# Designing a minibinder against YjcQ

The target is the YjcQ protein from Bacillota.

Target sequence: MNQIEIRITILEDLYNQAITKGRIDVMISQELLDKFHSNNIDDNFIIFNLLYLEDKGFIEVNWGVQRRIFGITITSSGCDIVEFYKLGLSFNSLNKENKFETVLKQILNSGNEVIKNSAISLINLYLSKFIS

Starting binder sequence: PLTLDEVLARLTDPEDRAAYLRFRAQFLRRNGGDPSAPDSDSPAGRAFREAMRENAGYFNPALRDDD

All structures and outcomes here are computed predictions, and none has been tested by experiment.

Step 1. The mutation Y20L, in helix 2 of the binder, is predicted to destabilize the complex severely. In the starting design, Y20 rests against the target's F70, an aromatic strand residue that several binder side chains gather around. With leucine in its place, the binder cannot be reliably positioned on the target, so there are no new contacts to inspect. Leucine is hydrophobic too, which suggests that the size or flat face of the tyrosine ring matters here. The starting design remains the current lead.

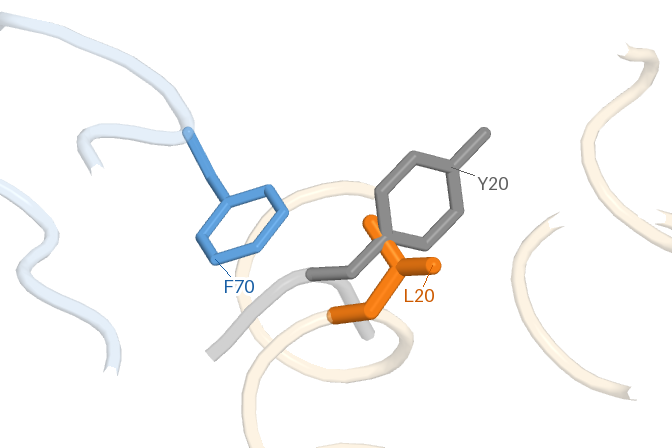
Y20L laid onto the earlier design's pose, with the old side chain in gray, the new one in orange and the target's F70 in blue. Throughout, dashed lines are the polar contacts of just the one model drawn; the discussion ignores those that don't recur across predictions.

Step 2. L2P, in the loop at the start of the binder, leaves the modelled interaction about as strong as before. Neither leucine nor proline makes a lasting contact with the target. Elsewhere, binder F59 picks up the target's I46, while binder M52 leaves the target's F70 and binder N55 loses its hydrogen bond to the backbone of target I28. These changes add up to little, and the mutation is not kept.

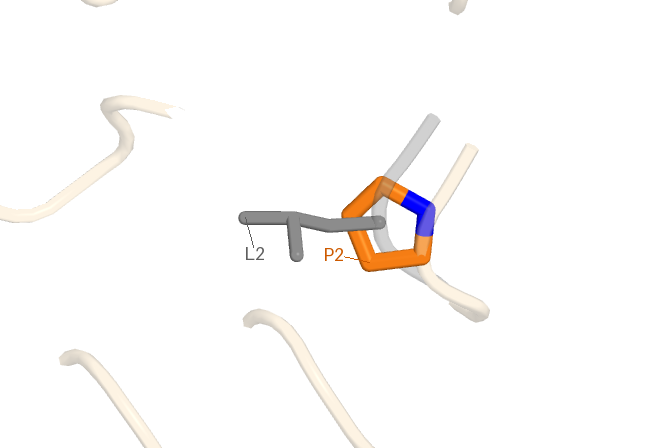
L2P, with no target residue near enough to be drawn.

Step 3. With Y58F, in helix 3, the predicted stability of the complex hardly changes. The tyrosine lies against the target's L33, H37 and D43, and hydrogen bonds to H37 and D43. Phenylalanine lacks the hydroxyl and gives up those bonds, but it keeps the same neighbors and adds the target's I46, while binder N55 gains contact with target L33. The extra packing may offset the lost polar interactions. The current lead keeps its tyrosine.

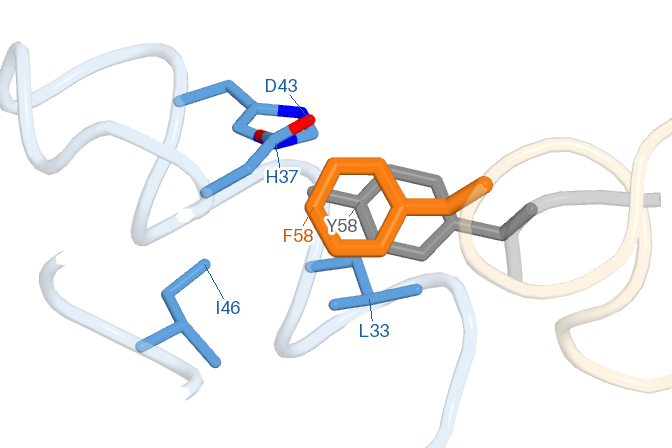
Y58F beside the target's L33, H37, D43 and I46.

Step 4. F27Y adds a hydroxyl to a ring in helix 2, and the modelled interaction gets weaker. F27 sits against the target's R23 and D25, whereas the tyrosine only grazes R23. Charged residues have nonpolar stretches in their side chains that a ring can lean on, so a polar neighborhood does not always call for a more polar partner. The hydroxyl probably fits poorly and draws the ring away from this loop. F27 stays.

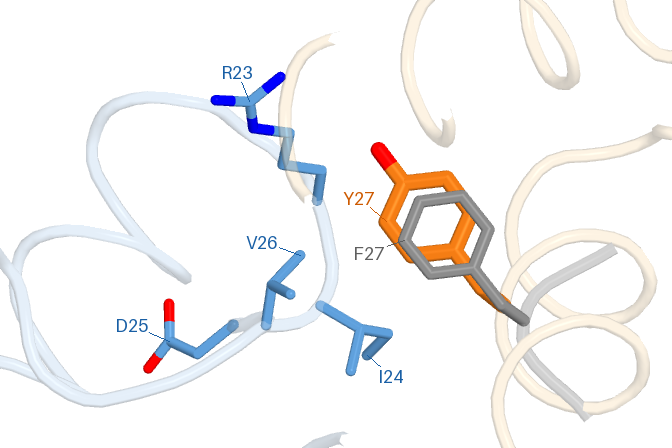
F27Y with target residues R23, I24, D25 and V26.

Step 5. The mutation E15M, in helix 2, makes no real difference to the predicted binding. Glutamate touches the target's V65, and methionine does the same. A hydrophobic side chain might seem the better match for a valine, but the carbon portion of glutamate apparently serves just as well. The current lead is unchanged.

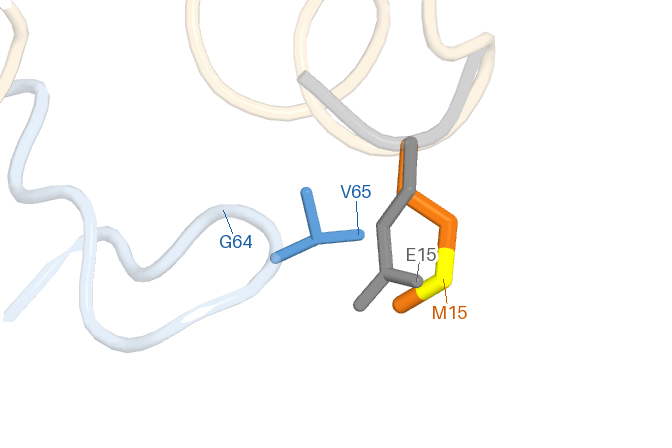
E15M next to the target's G64 and V65.

Step 6. F59W, in helix 3, is predicted to stabilize the complex. The phenylalanine occupies a hydrophobic patch formed by the target's I28, L33, I47 and I69. Tryptophan holds on to I47 and I69 and trades I28 and L33 for D43 and I46, which lie on the same target helix as I47. Its larger ring system likely does a better job of filling the space between that helix and the strand carrying I69. This design becomes the current lead, and W59 is carried forward.

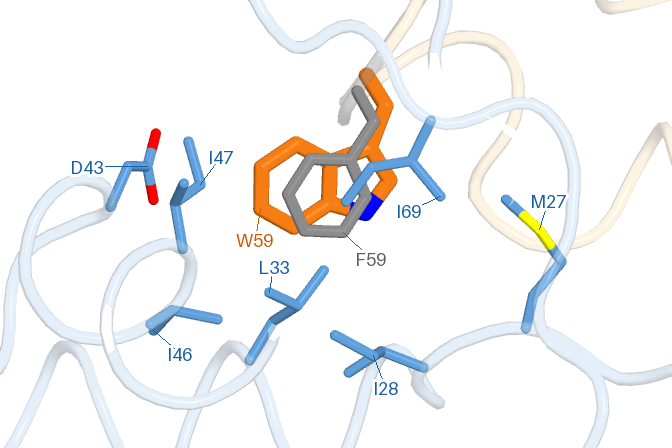
F59W among the target's M27, I28, L33, D43, I46, I47 and I69.

Step 7. Y58F is now made next to W59 in helix 3, and the modelled interaction gets weaker. The tyrosine's hydrogen bonds to the target's H37 and D43 disappear. Phenylalanine settles instead among the target's I28, L33, I46, I47 and I69, and its backbone forms a hydrogen bond with that of I69. Meanwhile, binder W59 loses target I47, and binder M52 loses target F70. A plausible reading is that the ring, no longer tethered by its hydroxyl, competes with the bulky tryptophan for the same patch. The same mutation is neutral in step 3, so its effect depends on its neighbor. Y58 stays.

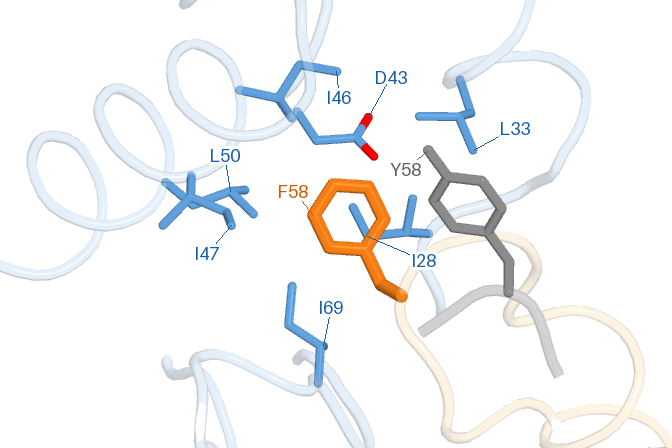
Y58F with the old binder laid onto the new pose, showing the target's I28, L33, D43, I46, I47, L50 and I69.

Step 8. D16E lengthens an acidic side chain in helix 2, and the modelled interaction becomes far weaker. D16 forms a salt bridge with the target's R68, hydrogen bonds to the backbone of V65, and lies against V65 and F70. With glutamate, the binder shifts, and the new side chain ends up by the target's Q3 and F48, paired with R7. Binder L11 loses target F70, and binder D13 and E15 lose target V65. Since the charge is the same, the original arrangement seems to depend on aspartate's shorter reach. The mutation is dropped.

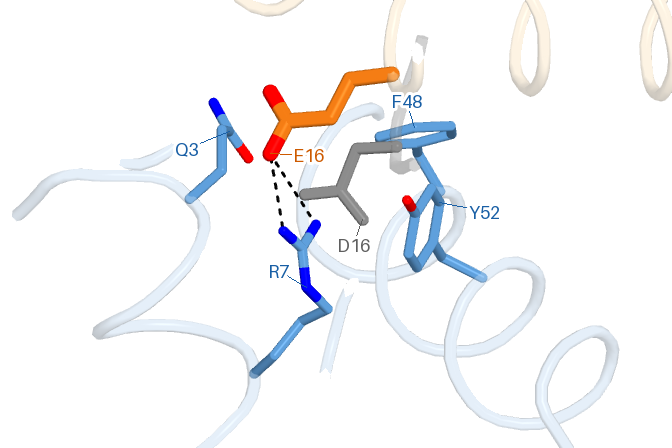
D16E with the old binder laid onto the new pose, near the target's Q3, R7, F48 and Y52.

Step 9. After A51L, in helix 3, the complex is predicted to be about as stable as before. Alanine only brushes the target's R23 and M27, while leucine is long enough to rest against V26. Binder W59 also gains target M27, but binder M52 comes away from target F70, and binder N55 loses its hydrogen bond to the backbone of target I28. The gains and losses appear to cancel, and leucine is not adopted.

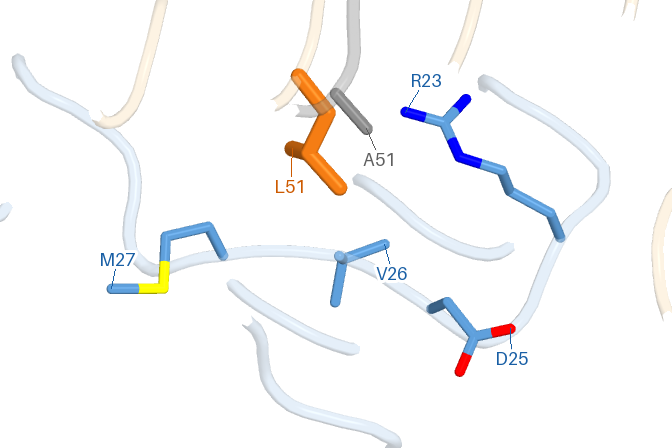
A51L facing the target's R23, D25, V26 and M27.

Step 10. The mutation N31D, in helix 2, is predicted to destabilize the complex greatly. N31 lies against the target's R23, so an aspartate could in principle form a salt bridge there. Instead, the binder takes up a different position, in which D31 pairs with the target's R67. The added negative charge may be unwelcome near a loop that also carries the target's D25, though the contacts do not settle the cause. The current lead keeps N31.

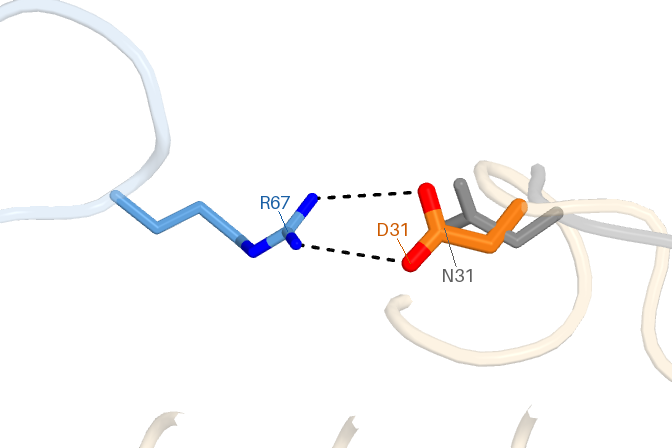
N31D and the target's R67, with the old binder laid onto the new pose.

Step 11. N60L, in the loop after helix 3, has little effect on the modelled interaction. The asparagine touches the target's F70 and hydrogen bonds to the backbone of I69. Leucine gives up that bond and lies against the target's R68 and F70, while binder N55 loses its bond to the backbone of target I28. Nonpolar contact seems able to stand in for the hydrogen bonding without improving on it. N60 is retained.

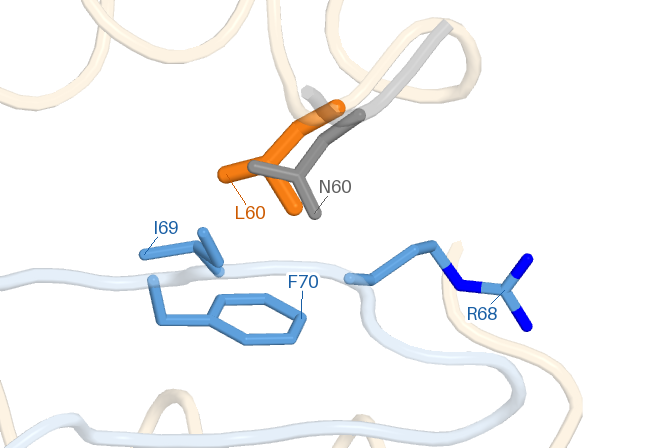
N60L alongside the target's R68, I69 and F70.

Step 12. With W59Y, in helix 3, the modelled interaction gets weaker. Tryptophan reaches the target's D43, I46, I47 and I69. Tyrosine keeps I69 but otherwise turns to M27 and L33, losing touch with the target helix that carries I46 and I47. Together with step 6, this suggests that the broad indole ring covers the patch better than either smaller aromatic does. The current lead keeps W59.

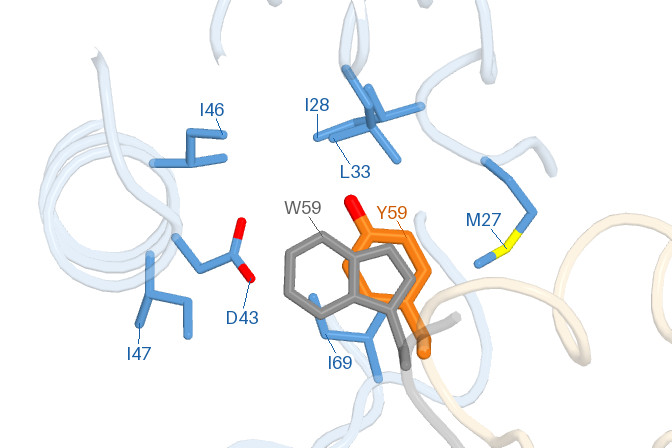
W59Y surrounded by target residues M27, I28, L33, D43, I46, I47 and I69.

Step 13. F23T, in helix 2, brings a large drop in the predicted stability of the complex. F23 sits in the middle of the interface, touching the target's D25, N62, F70 and G71, and so links a target loop to the neighboring strands. The threonine variant yields no trustworthy bound arrangement. A short, branched side chain probably cannot fill the space the ring occupies, and threonine is also less suited to a helix. The mutation is discarded.

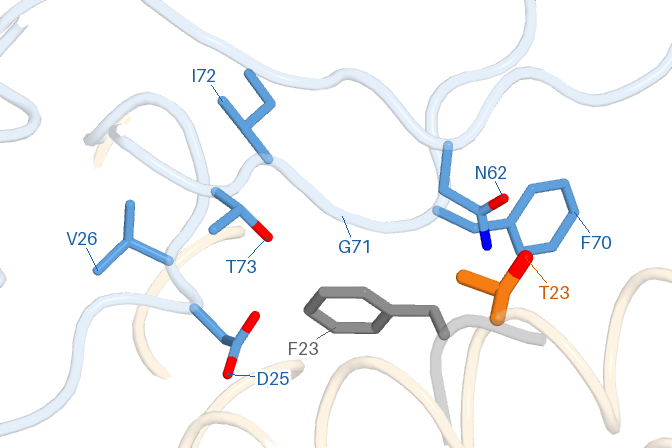
F23T laid onto the earlier design's pose, with the target's D25, V26, N62 and F70 to T73.

Step 14. P61A, in the loop after helix 3, weakens the modelled interaction. Proline makes only glancing contact with the target's R68, and alanine has no consistent partner. The hydrogen bond from binder N55 to the backbone of target I28 is lost, but that also happens in neutral steps, so the contacts explain little. Proline's rigidity may help position the nearby binder residues W59, N60 and L63. P61 stays.

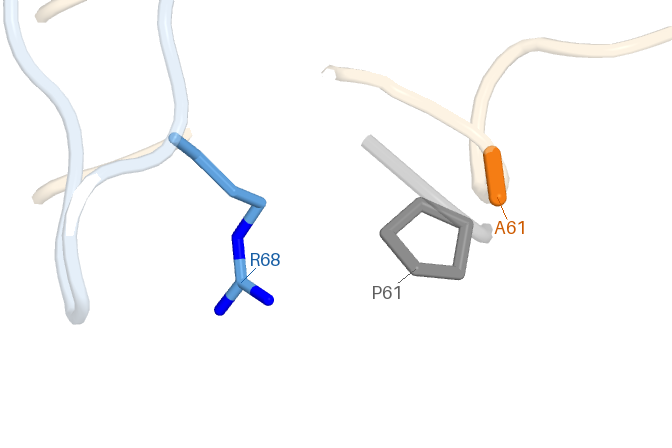
P61A near the target's R68.

Step 15. The mutation F27H, in helix 2, makes the modelled interaction much weaker. Where phenylalanine leans on the target's R23 and D25, histidine finds no stable contact, and the binder docks in a different way. Histidine is aromatic but smaller and more polar. Since tyrosine also does worse in step 4, this position appears to favor a wholly nonpolar ring. The current lead is unchanged.

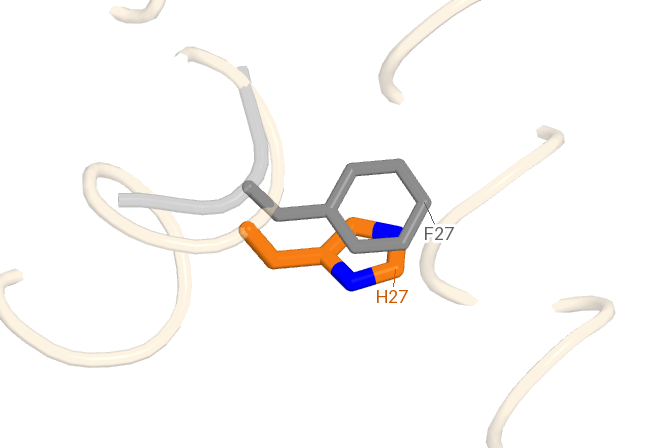
F27H with the old binder laid onto the new pose and no target residue close enough to show.

Step 16. F23D, in helix 2, is predicted to destabilize the complex sharply. The ring that touches the target's D25, N62, F70 and G71 is gone, and no dependable placement of the binder emerges. Aspartate would put a negative charge close to the target's D25, which could add repulsion. But uncharged threonine also fares very poorly, so the simpler explanation is the loss of a large hydrophobic ring. F23 is kept.

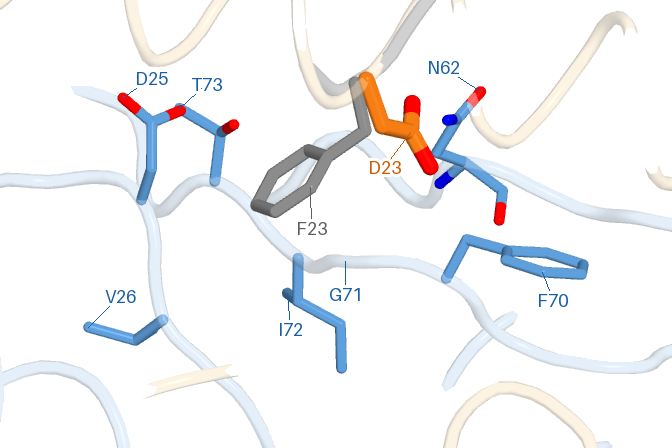
F23D laid onto the earlier design's pose, among target residues D25, V26, N62 and F70 to T73.

Step 17. With L11R, in the loop before helix 2, the modelled interaction gets far weaker. L11 belongs to the cluster around the target's F70, while arginine makes no sustained contact with the target. The effects reach helix 3 of the binder: M52 loses target F70, N55 loses its hydrogen bond to the backbone of target I28, and Y58 loses its bond to target H37. Leucine may both cover F70 and help hold the binder in shape, jobs that suit a charged, flexible side chain poorly. L11 remains.

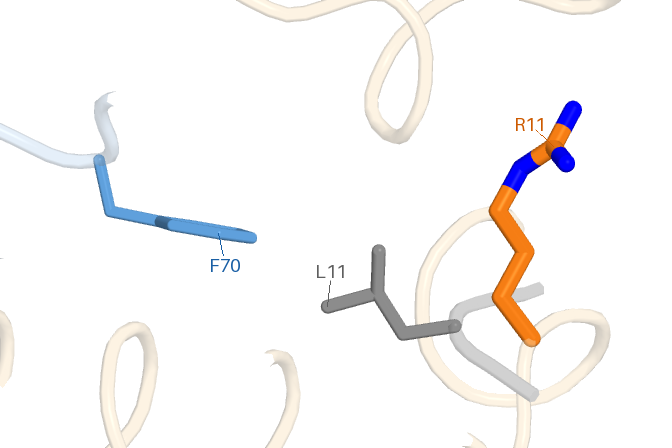
L11R and the target's F70.

Step 18. With A51Q, in helix 3, the modelled interaction gets stronger. Alanine scarcely reaches the target's R23 and M27, whereas glutamine lies against V26 and hydrogen bonds to K21 and R23. Binder W59 gains target M27, and binder Y58 no longer packs against target D43, though their hydrogen bond survives. In step 9, leucine also brings the V26 and M27 contacts with no net benefit, which points to glutamine's polar tip as the likely difference. This design becomes the current lead, carrying both W59 and Q51.

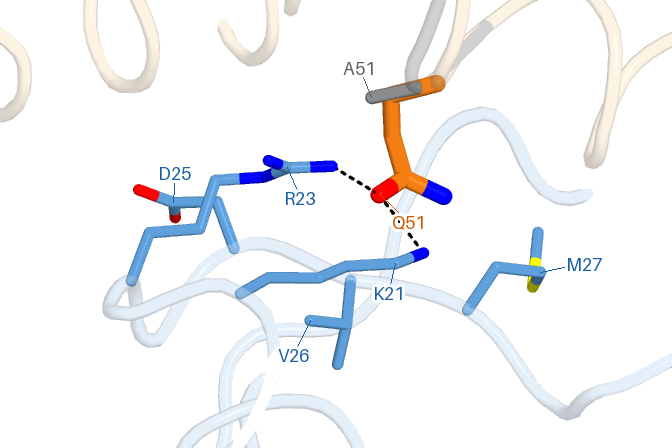
A51Q with the target's K21, R23, D25, V26 and M27.

Step 19. Y58G removes a side chain from helix 3 and is predicted to destabilize the complex. In the current lead, the tyrosine rests against the target's L33 and H37 and hydrogen bonds to H37 and D43. Glycine offers only a backbone hydrogen bond to the target's Q30, and binder M52 loses target F70. That bond probably cannot replace the ring and its hydroxyl, and glycine may also loosen the helix. The mutation is not kept.

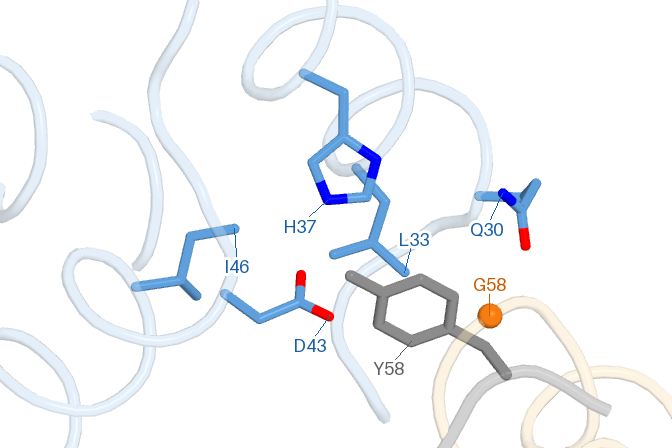
Y58G beside target residues Q30, L33, H37, D43 and I46.

The best design overall is the one from step 18, which differs from the start by F59W and A51Q. Its modelled interaction is far stronger than that of the starting design, and its interface is predicted with confidence.

Final binder sequence: PLTLDEVLARLTDPEDRAAYLRFRAQFLRRNGGDPSAPDSDSPAGRAFREQMRENAGYWNPALRDDD

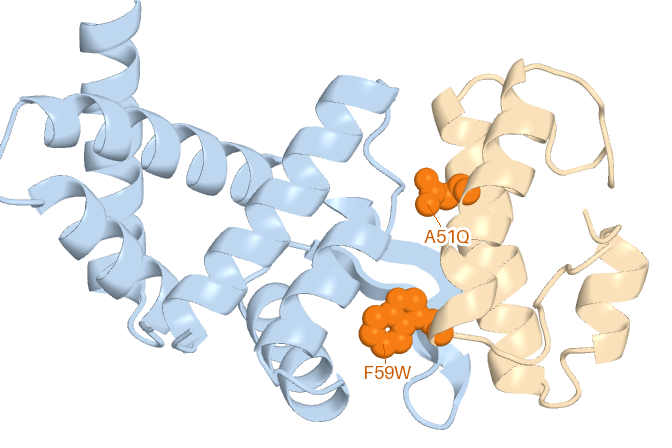
The whole final complex, with the target in pale blue, the binder in pale orange and the side chains changed by F59W and A51Q as orange spheres.

For this target, the predictions favor a binder that surrounds the target's F70 with hydrophobic side chains. Binder L11, Y20 and F23 all touch it, and every replacement tried at these positions is very costly, which argues for leucine at 11 and aromatic rings at 20 and 23. Next to them, a short acidic side chain at binder position 16 suits the target's R68 and the backbone of V65.

At the hydrophobic patch around the target's I46, I47 and I69, the predictions favor tryptophan at binder position 59 over smaller aromatics, with a tyrosine at 58 bonding to the target's H37 and D43. Along the target's stretch from K21 to V26, they favor a nonpolar phenylalanine at binder position 27, a neutral asparagine at 31, and a side chain at 51 that can both pack and hydrogen bond, as glutamine does.

Binder positions 2, 15 and 60 tolerate the mutations tried but gain nothing from them. The changes to avoid, as far as the predictions go, are shrinking or removing the interface rings, making the ring at 27 more polar, lengthening the acid at 16, putting a positive charge at 11 or a negative one at 31, and giving up the proline at 61.